User: The target is a PilZ domain-containing protein from Shewanellaceae.

Target sequence: MPTTEKRRSTRIELDYLKVQLEWTDDNGLPRHQIVSCMDISQIGIRFECPFPFSLGSYVCITFNPGTDIAISVTGQVCRCATQALDTFHVALQINLEDAPQDFGEMN

Starting minibinder: QSLIEALREFAKGVKTKEDFQQFLKEYQEFGKFPNVSPEEKEEFKKEFKKQFFEALRRLDEQQ

In silico complex, binder last:
């Protein structure tokens, strides 16, 4: 049987597009890091980074970071898989309420 | 024809995964254009974000 994830949403490969993560670490400190985005779907984003995330962590991901056309999406870590020494593939479940409603302000 | 109308027309043509990848690429190129007012850029970002998620939803519905 195919995996449930293939049936939930279509994944689009982004060829390791650079994006910025922002989150609050376990010590309560704000953190940010440029990482490579591997793919995206309506409900999820996968990225590669040099450190793991705890499941359930909230993360803000920004496309076109550092530009005046940047856009951001929030989500929660739902999977973290070790790929190699200091290489992790992290799946972020996107909050759909961020998507269509009132995204346009800001920034 | 405004930049927002051009964006909407491009987004309507997004029907495949490859089209979506190209859509993201074209957006990056728009960010390099020097003759866009700050107000126009803010409206453009808002519209892009809307079209971004609508395109993802549309592609998902096709599967």
């Amino acid at each position: 049987m195919p995996t449930t994830e293939k049936r939930r949403s279509t994944r689009i490969e982004l060829d390791y597009l650079k994006v910025q993560l922002e989150w609050t670490d376990d010590n309560g400190l704000p953190r940010h890091q440029i990482v490579s985005c591997m793919d995206i779907s309506q409900i999820g984003i996968r990225f590669e980074c040099p450190f793991p995330f705890s499941l359930g962590s909230y993360v803000c991901i920004t496309f076109n970071p550092g530009t005046d056309i940047a856009i951001s999406v929030t989500g929660q870590v739902c999977r973290c898989a070790t790929q190699a020494l200091d290489t992790f593939h992290v799946a972020l479940q996107i909050n759909l309420e961020d998507a269509p409603q009132d995204f346009g302000e800001m920034n | 024809q405004s930049l927002i109308e051009a964006l909407r027309e491009f987004a309507k043509g997004v029907k495949t995964k490859e089209d979506f990848q190209q859509f993201l690429k074209e957006y990056q190129e728009f960010g390099k254009f020097p003759n866009v007012s700050p107000e126009e850029k803010e409206e453009f970002k808002k519209e892009f974000k809307k079209q971004f998620f609508e395109a993802l939803r549309r592609l998902d519905e096709q599967q």

Every structure and outcome here is computed, with no laboratory measurement behind it.

Can you tell me whether E5D+F10L+K15R improves or worsens predicted binding?

Reply: It improves it, though the contacts don't explain why. Binder positions 5 and 10, in the first helix, and 15, in the following loop, make no lasting contact with the target before or after. This mutant becomes the working design.

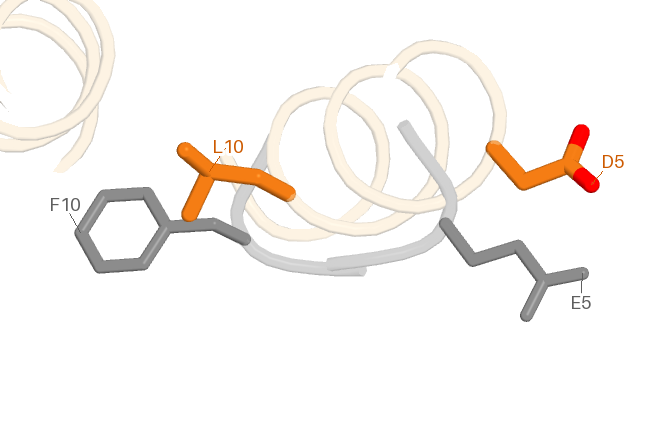
E5D and F10L, with old side chains gray and new ones orange; target residues, blue in these close-ups, are too distant to appear. In every panel, a dashed line is a polar contact in that particular model; the text follows the consensus of the predictions, so the two can differ.

User: Does K17E+K41L reduce the binder's predicted affinity?

Reply: No, it seems steady, so the working design stays. In the second helix, Glu17 keeps Lys17's contact with target Ile12, loses Thr10, and shifts its hydrogen bond from the backbone of Arg11 to that of Glu13. In the third, Leu41 still touches target Asp68 without lysine's salt bridge, suggesting that charge pair is dispensable.

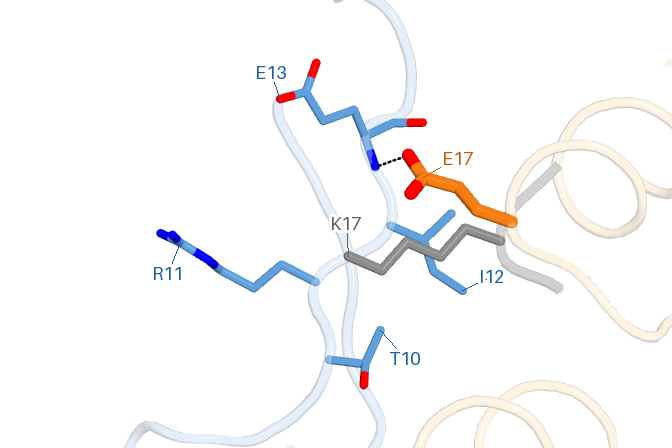
K17E beside target Thr10, Arg11, Ile12 and Glu13.

User: If K41Y+D60N were the only difference from the working design, would predicted binding remain the same?

Reply: No, it would fall sharply, leaving no reliable binding pose. Binder Lys41 pairs with target Asp68, while Asp60 touches target Ser9 and Gln42 and hydrogen-bonds to the Thr10 backbone. Since the previous mutant manages without the salt bridge, tyrosine's bulk or the loss of Asp60's charge is a likelier cause.

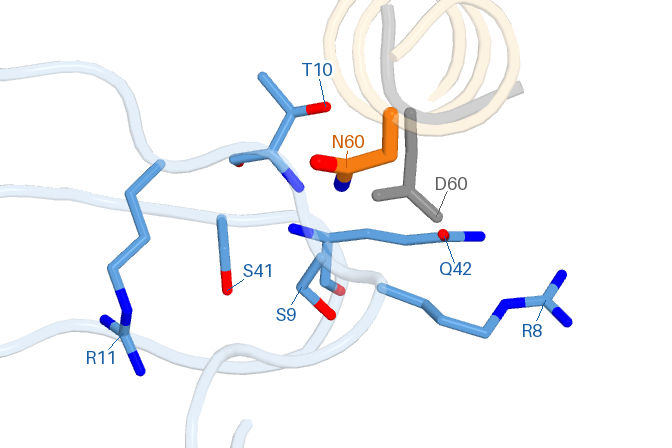
D60N, laid onto the working design's pose, near target Ser9, Thr10 and Gln42.

User: Say whether F20Y+Y27N+L59M hurts or helps binding in the model.

Reply: It hurts, and the mutant's placement is uncertain. In the working design, Phe20 and Leu59 both rest on target Ile12, and Tyr27 lies against target Ile69 and hydrogen-bonds to its backbone. Asparagine may be too short to replace that tyrosine, though the changes around Ile12 could also matter.

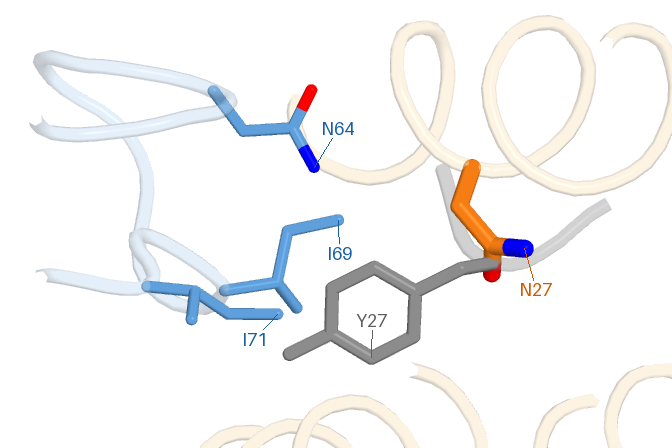
Y27N with target Asn64, Ile69 and Ile71.

User: If we swap in K50S+F52L+L56N, is the binder expected to hold on any differently?

Reply: Yes, it loses much of its predicted hold and has no dependable pose. All three positions are in the third helix. Lys50 has no stable contact, but Phe52 meets target Ile40 and Phe63, and Leu56 nestles among target Ile12, Ile40, Ser41 and Gln42. Putting polar asparagine on that largely greasy patch is a plausible cost.

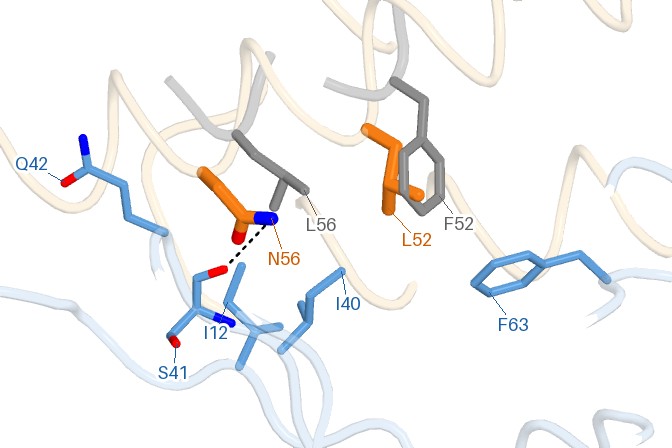
L56N and F52L among target Ile12, Ile40, Ser41, Gln42 and Phe63.

User: Estimate whether F20Y+F52W+F53L improves, impairs or maintains binding.

Reply: It likely impairs it greatly, with no trustworthy pose predicted. Three binder phenylalanines change together: Phe20 on target Ile12, Phe52 on Ile40 and Phe63, and Phe53 on Val73, Ile94 and Leu96. An added hydroxyl at 20 or a larger ring at 52 could disturb the nonpolar fit, but no edit is isolated.

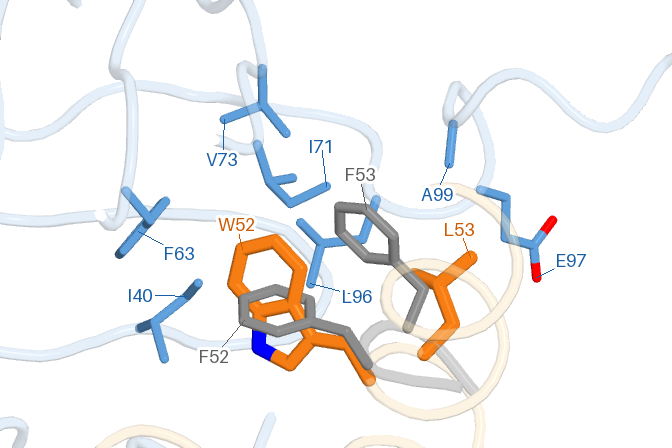
F52W and F53L near target Ile40, Phe63, Val73 and Leu96.

User: Can you tell me whether R57F+L59M improves or worsens modelled binding?

Reply: It worsens it, and the model can't place the mutant with confidence. Binder Arg57 lies against target Gln42, a polar neighbor that may suit phenylalanine less well. Leu59 touches target Ile12 and bonds through its backbone to Thr10. Both mutants carrying L59M so far fare worse, which casts suspicion on it without settling the matter.

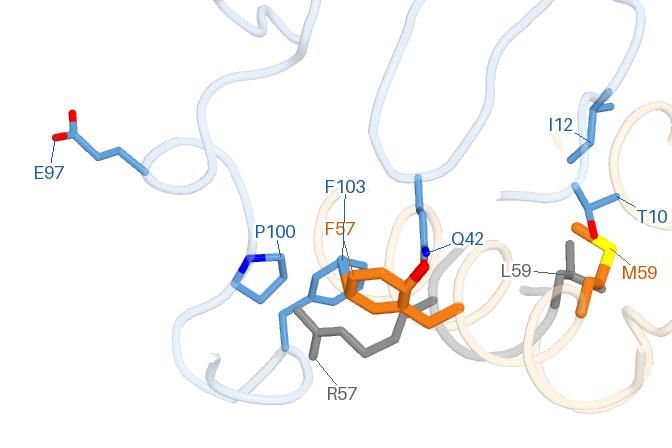
L59M and R57F with target Thr10, Ile12 and Gln42.

User: Does G31A+F53Y+D60N reduce predicted affinity?

Reply: Yes, it seems to drop steeply, and no convincing pose emerges. The binder's loop residue Gly31 only grazes target Asp68 and Ile69. Tyr53 would bring a hydroxyl to the nonpolar site formed by target Val73, Ile94 and Leu96. D60N again accompanies a large loss, hinting that the charge near target Thr10 matters.

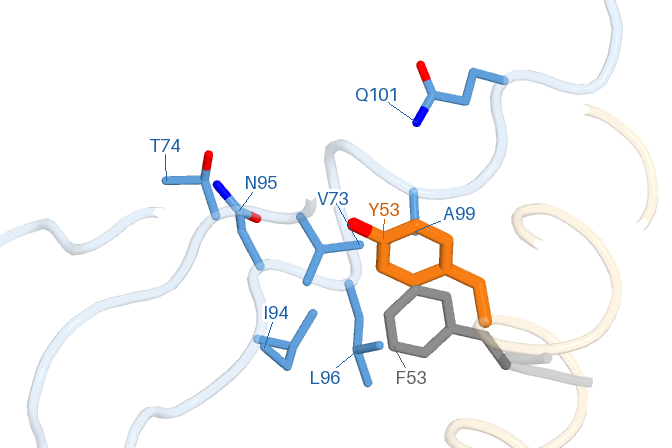
F53Y near target Val73, Ile94 and Leu96.

User: If Q21T+K45R+K46E were the only change, would computed binding stay the same?

Reply: No, it would decrease greatly, with the pose left in doubt. Binder Gln21 hydrogen-bonds to the backbone of target Glu13, which the shorter threonine may not reach. Lys45 lies along target Ile69 and Ile71 and bonds to the Ala70 backbone, where arginine's broader tip might fit poorly. Lys46 has no regular partner.

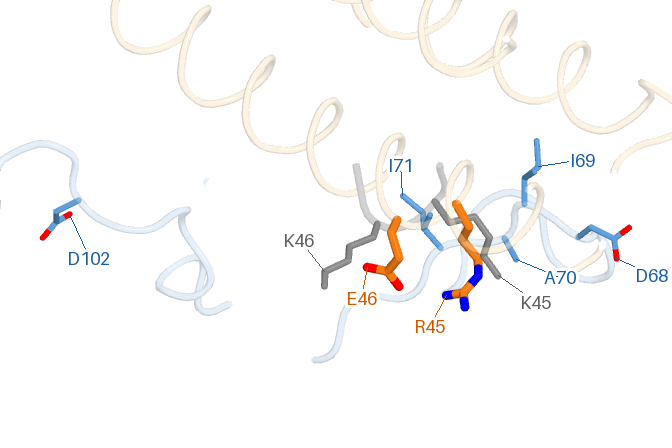
K45R and K46E near target Asp68, Ile69, Ala70 and Ile71.

User: Say whether Y27F+F52W+L59Y hurts or helps predicted binding.

Reply: It hurts badly, and no pose is credible. Phe27 lacks the hydroxyl that lets Tyr27 bond to the backbone of target Ile69. Trp52 and Tyr59 also add bulk where the working design meets target Ile40, Phe63 and Ile12. Either the missing bond or crowding could be responsible.

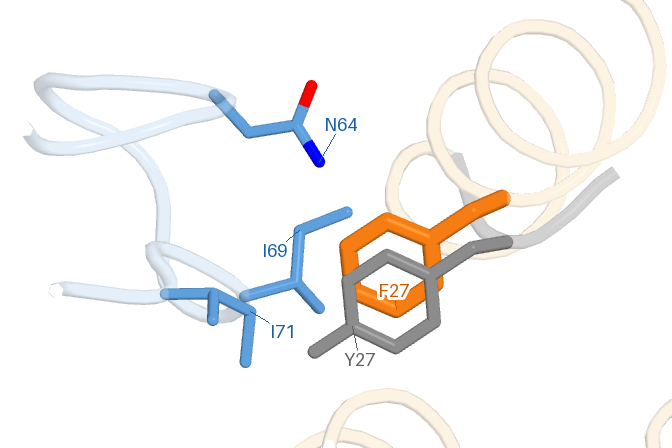
Y27F beside target Asn64, Ile69 and Ile71.

User: If we swap in K45W+K46H+K49Y, does the modelled grip change?

Reply: Yes, it weakens, and the docking becomes unreliable. Binder Lys45 and Lys49 reach the backbone of target Ala70 and Ser72 respectively, while Lys46 stays clear of the target. Slender, flexible lysines can offer hydrogen bonds along a strand edge, and rigid rings probably struggle to reproduce that geometry.

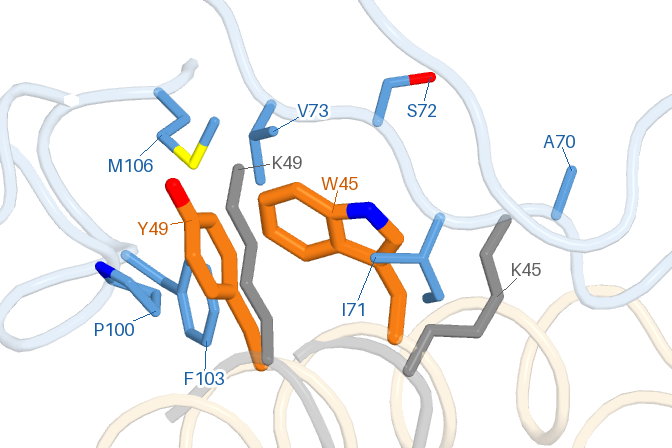
K49Y and K45W along target Ala70, Ile71, Ser72 and Val73.

User: Estimate whether G31N+F48W+Q63L improves, impairs or maintains binding.

Reply: It likely impairs it. Asn31 picks up target Thr67, Trp48 stays on Ile71, and Leu63 stays on Thr10. Although some contacts form elsewhere, binder Tyr27 loses its bond to the target's Ile69 backbone and Phe53 leaves Ile94. The larger ring at 48 may be nudging the helices out of position.

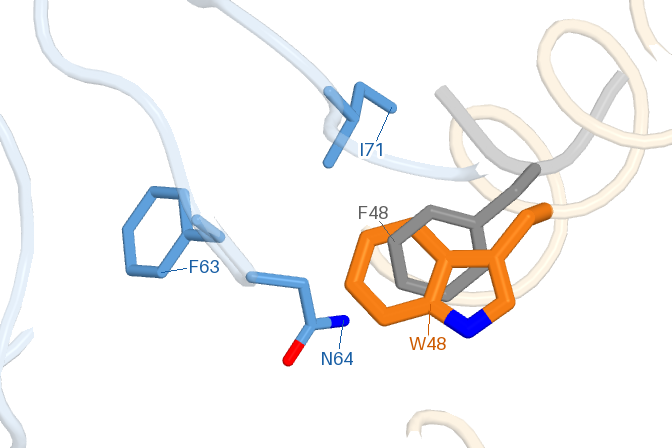
F48W with target Phe63, Asn64 and Ile71.

User: Can you tell me whether L24M+E39K improves or worsens predicted binding?

Reply: It improves it. In the second helix, Leu24 only brushes target Leu14, whereas the longer Met24 reaches target Phe63. Binder Phe20 gains Leu14, and Tyr27 now touches Phe63 and bonds to its backbone. Position 39 stays off the interface, so methionine is the likelier contributor, but both edits enter the working design.

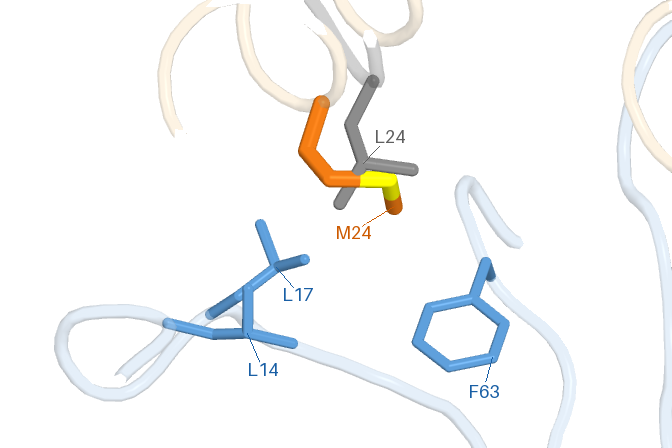
L24M among target Leu14, Leu17 and Phe63.

User: Does Q21K+F30M+E54L reduce predicted affinity?

Reply: No, it seems to increase, and all three edits are carried forward. Lys21 trades glutamine's bond to the target's Glu13 backbone for a salt bridge with Asp15 and contacts with Ile12 and Glu13. Met30, like Phe30, only skims target Ile69, and Leu54 just reaches Gly104. The new charge pair is the most apparent explanation.

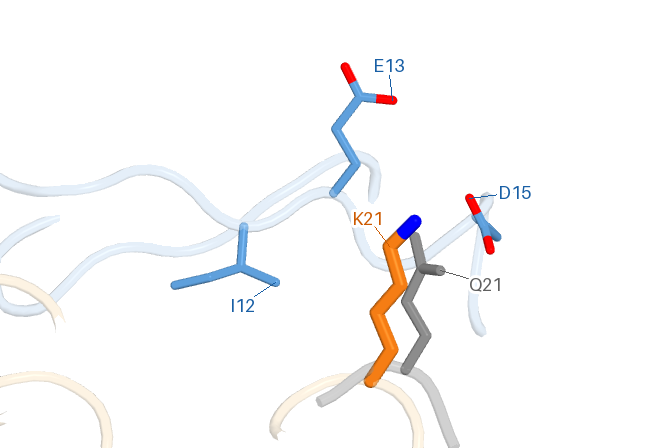
Q21K beside target Ile12, Glu13 and Asp15.

User: If R8Y+L59N+Q63N were the only difference, would predicted binding remain the same?

Reply: No, it would fall substantially. Binder positions 8 and 63 have no lasting contacts either way, but Asn59 gives up leucine's contact with target Ile12 and hardly reaches Thr10 and Gln42. Binder Tyr27 also loses its bonds to the target's Phe63 and Ile71 backbone. Removing nonpolar cover from Ile12 may shift the whole pose.

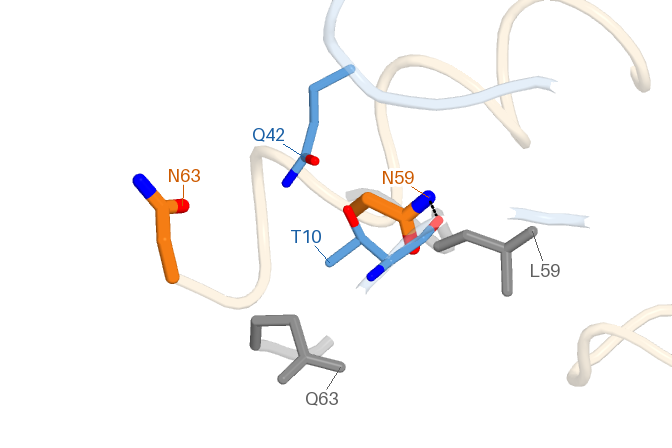
L59N and Q63N near target Thr10 and Gln42, with the old binder laid onto the new pose.

User: Say whether V36I+F53I+L54M hurts or helps modelled binding.

Reply: Neither, so the working design stands. Ile53 settles on target Leu96 in place of Phe53's partners Val73, Ile94 and Pro100. Ile36 edges toward target Asp68 and Ile69, and Met54 has no partner. Position 53 apparently can manage without a ring, at least with this nonpolar replacement.

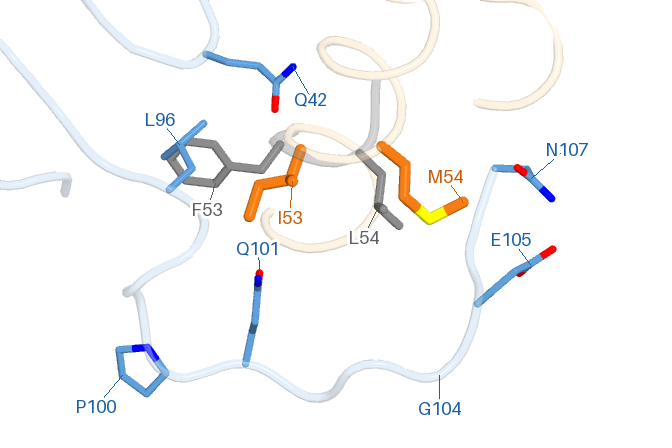
F53I and L54M near target Gln42, Leu96, Pro100 and Gly104.

User: If we swap in K41R+K50I+L54Y, is the binder expected to hold on any differently?

Reply: Not really, and the edits aren't kept. Arg41 forms a salt bridge with target Asp68, which Lys41 now merely touches. Ile50 loses lysine's contact with target Met106, and Tyr54 loses leucine's faint one with Gly104. These peripheral contacts seem to count for little, unless their effects cancel.

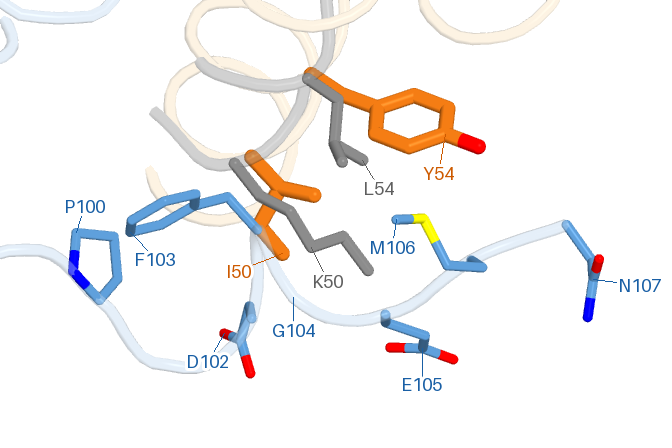
K50I and L54Y near target Pro100, Gly104 and Met106.

User: Estimate whether K50P+L54F+R57E improves, impairs or maintains binding.

Reply: It likely impairs it severely. Positions 50 and 54 lose the same contacts as in the previous, neutral mutant, so the cause probably lies elsewhere. Proline may distort the third helix, and Glu57 reverses a charge, keeping target Gln42 but losing Phe103. Binder Lys21 also loses its salt bridge to target Asp15.

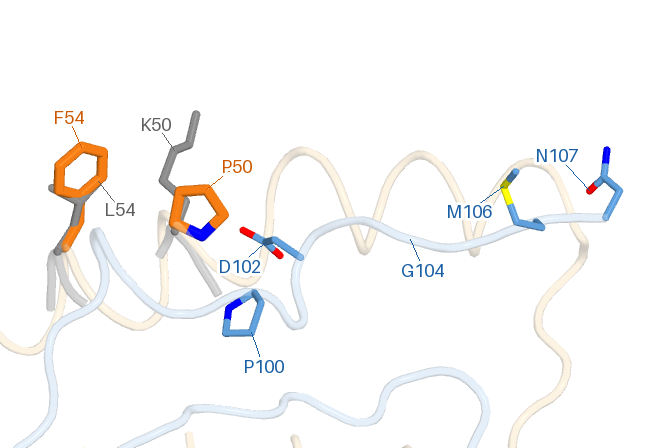
K50P and L54F near target Pro100, Gly104 and Met106.

User: Can you tell me whether A6I+K41L+F52M improves or worsens predicted binding?

Reply: It improves it, and the edits are kept. Met52 holds on to target Ile40 and exchanges Phe63 for Ile71, while binder Met24 gains Leu14 and Phe33 gains Ile69. Leu41 still touches target Asp68, and position 6 stays away from the target. Flexible methionine may let the helices settle more snugly, though its effect isn't isolated.

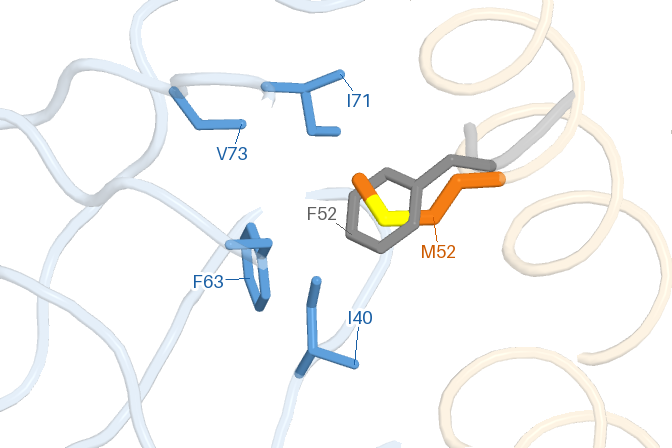
F52M among target Ile40, Phe63, Ile71 and Val73.

User: Which design comes out best, and what does this target want from a binder?

Reply: That last mutant is best, predicted to bind far better than the start and with a confidently modelled interface.

Final sequence: QSLIDILRELAKGVRTKEDFKQFMKEYQEMGKFPNVSPKELEEFKKEFKKQMFLALRRLDEQQ

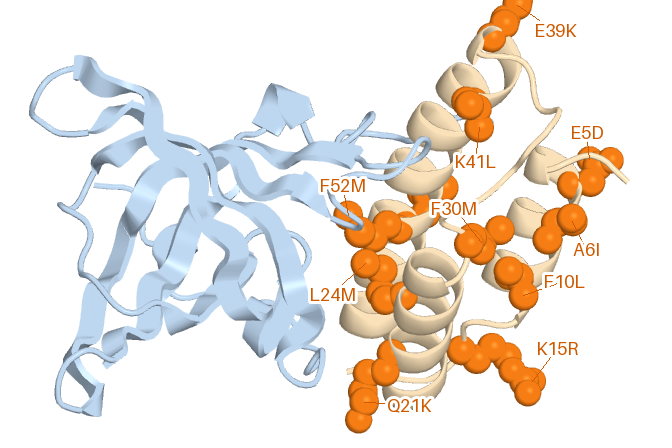
The final complex, with the target pale blue, the binder pale orange and side chains that differ from the start as orange spheres.

The predictions favor nonpolar side chains from the binder's second and third helices. Phe20 and Leu59 cover target Ile12, Met24 spans Leu14 and Phe63, Phe48 and Met52 meet Ile71, Met52 and Leu56 meet Ile40, and Phe53 sits on Val73 and Ile94, though isoleucine is tolerated in its place.

Around that core, they favor polar groups with enough reach: binder Tyr27 bonding to the target backbone at Phe63, Ile69 and Ile71, Lys21 pairing with Asp15, Lys49 engaging Ser72 and Asp98, and Asp60 bonding to Thr10 and Gln42. Binder positions 17, 41 and 54 look more permissive.

They disfavor asparagine at binder positions 56, 59 or 60, tryptophan at 48 or 52, rings at 45 and 49, replacing Tyr27, and proline within the third helix. Every mutant combines edits, so each of these preferences is an inference.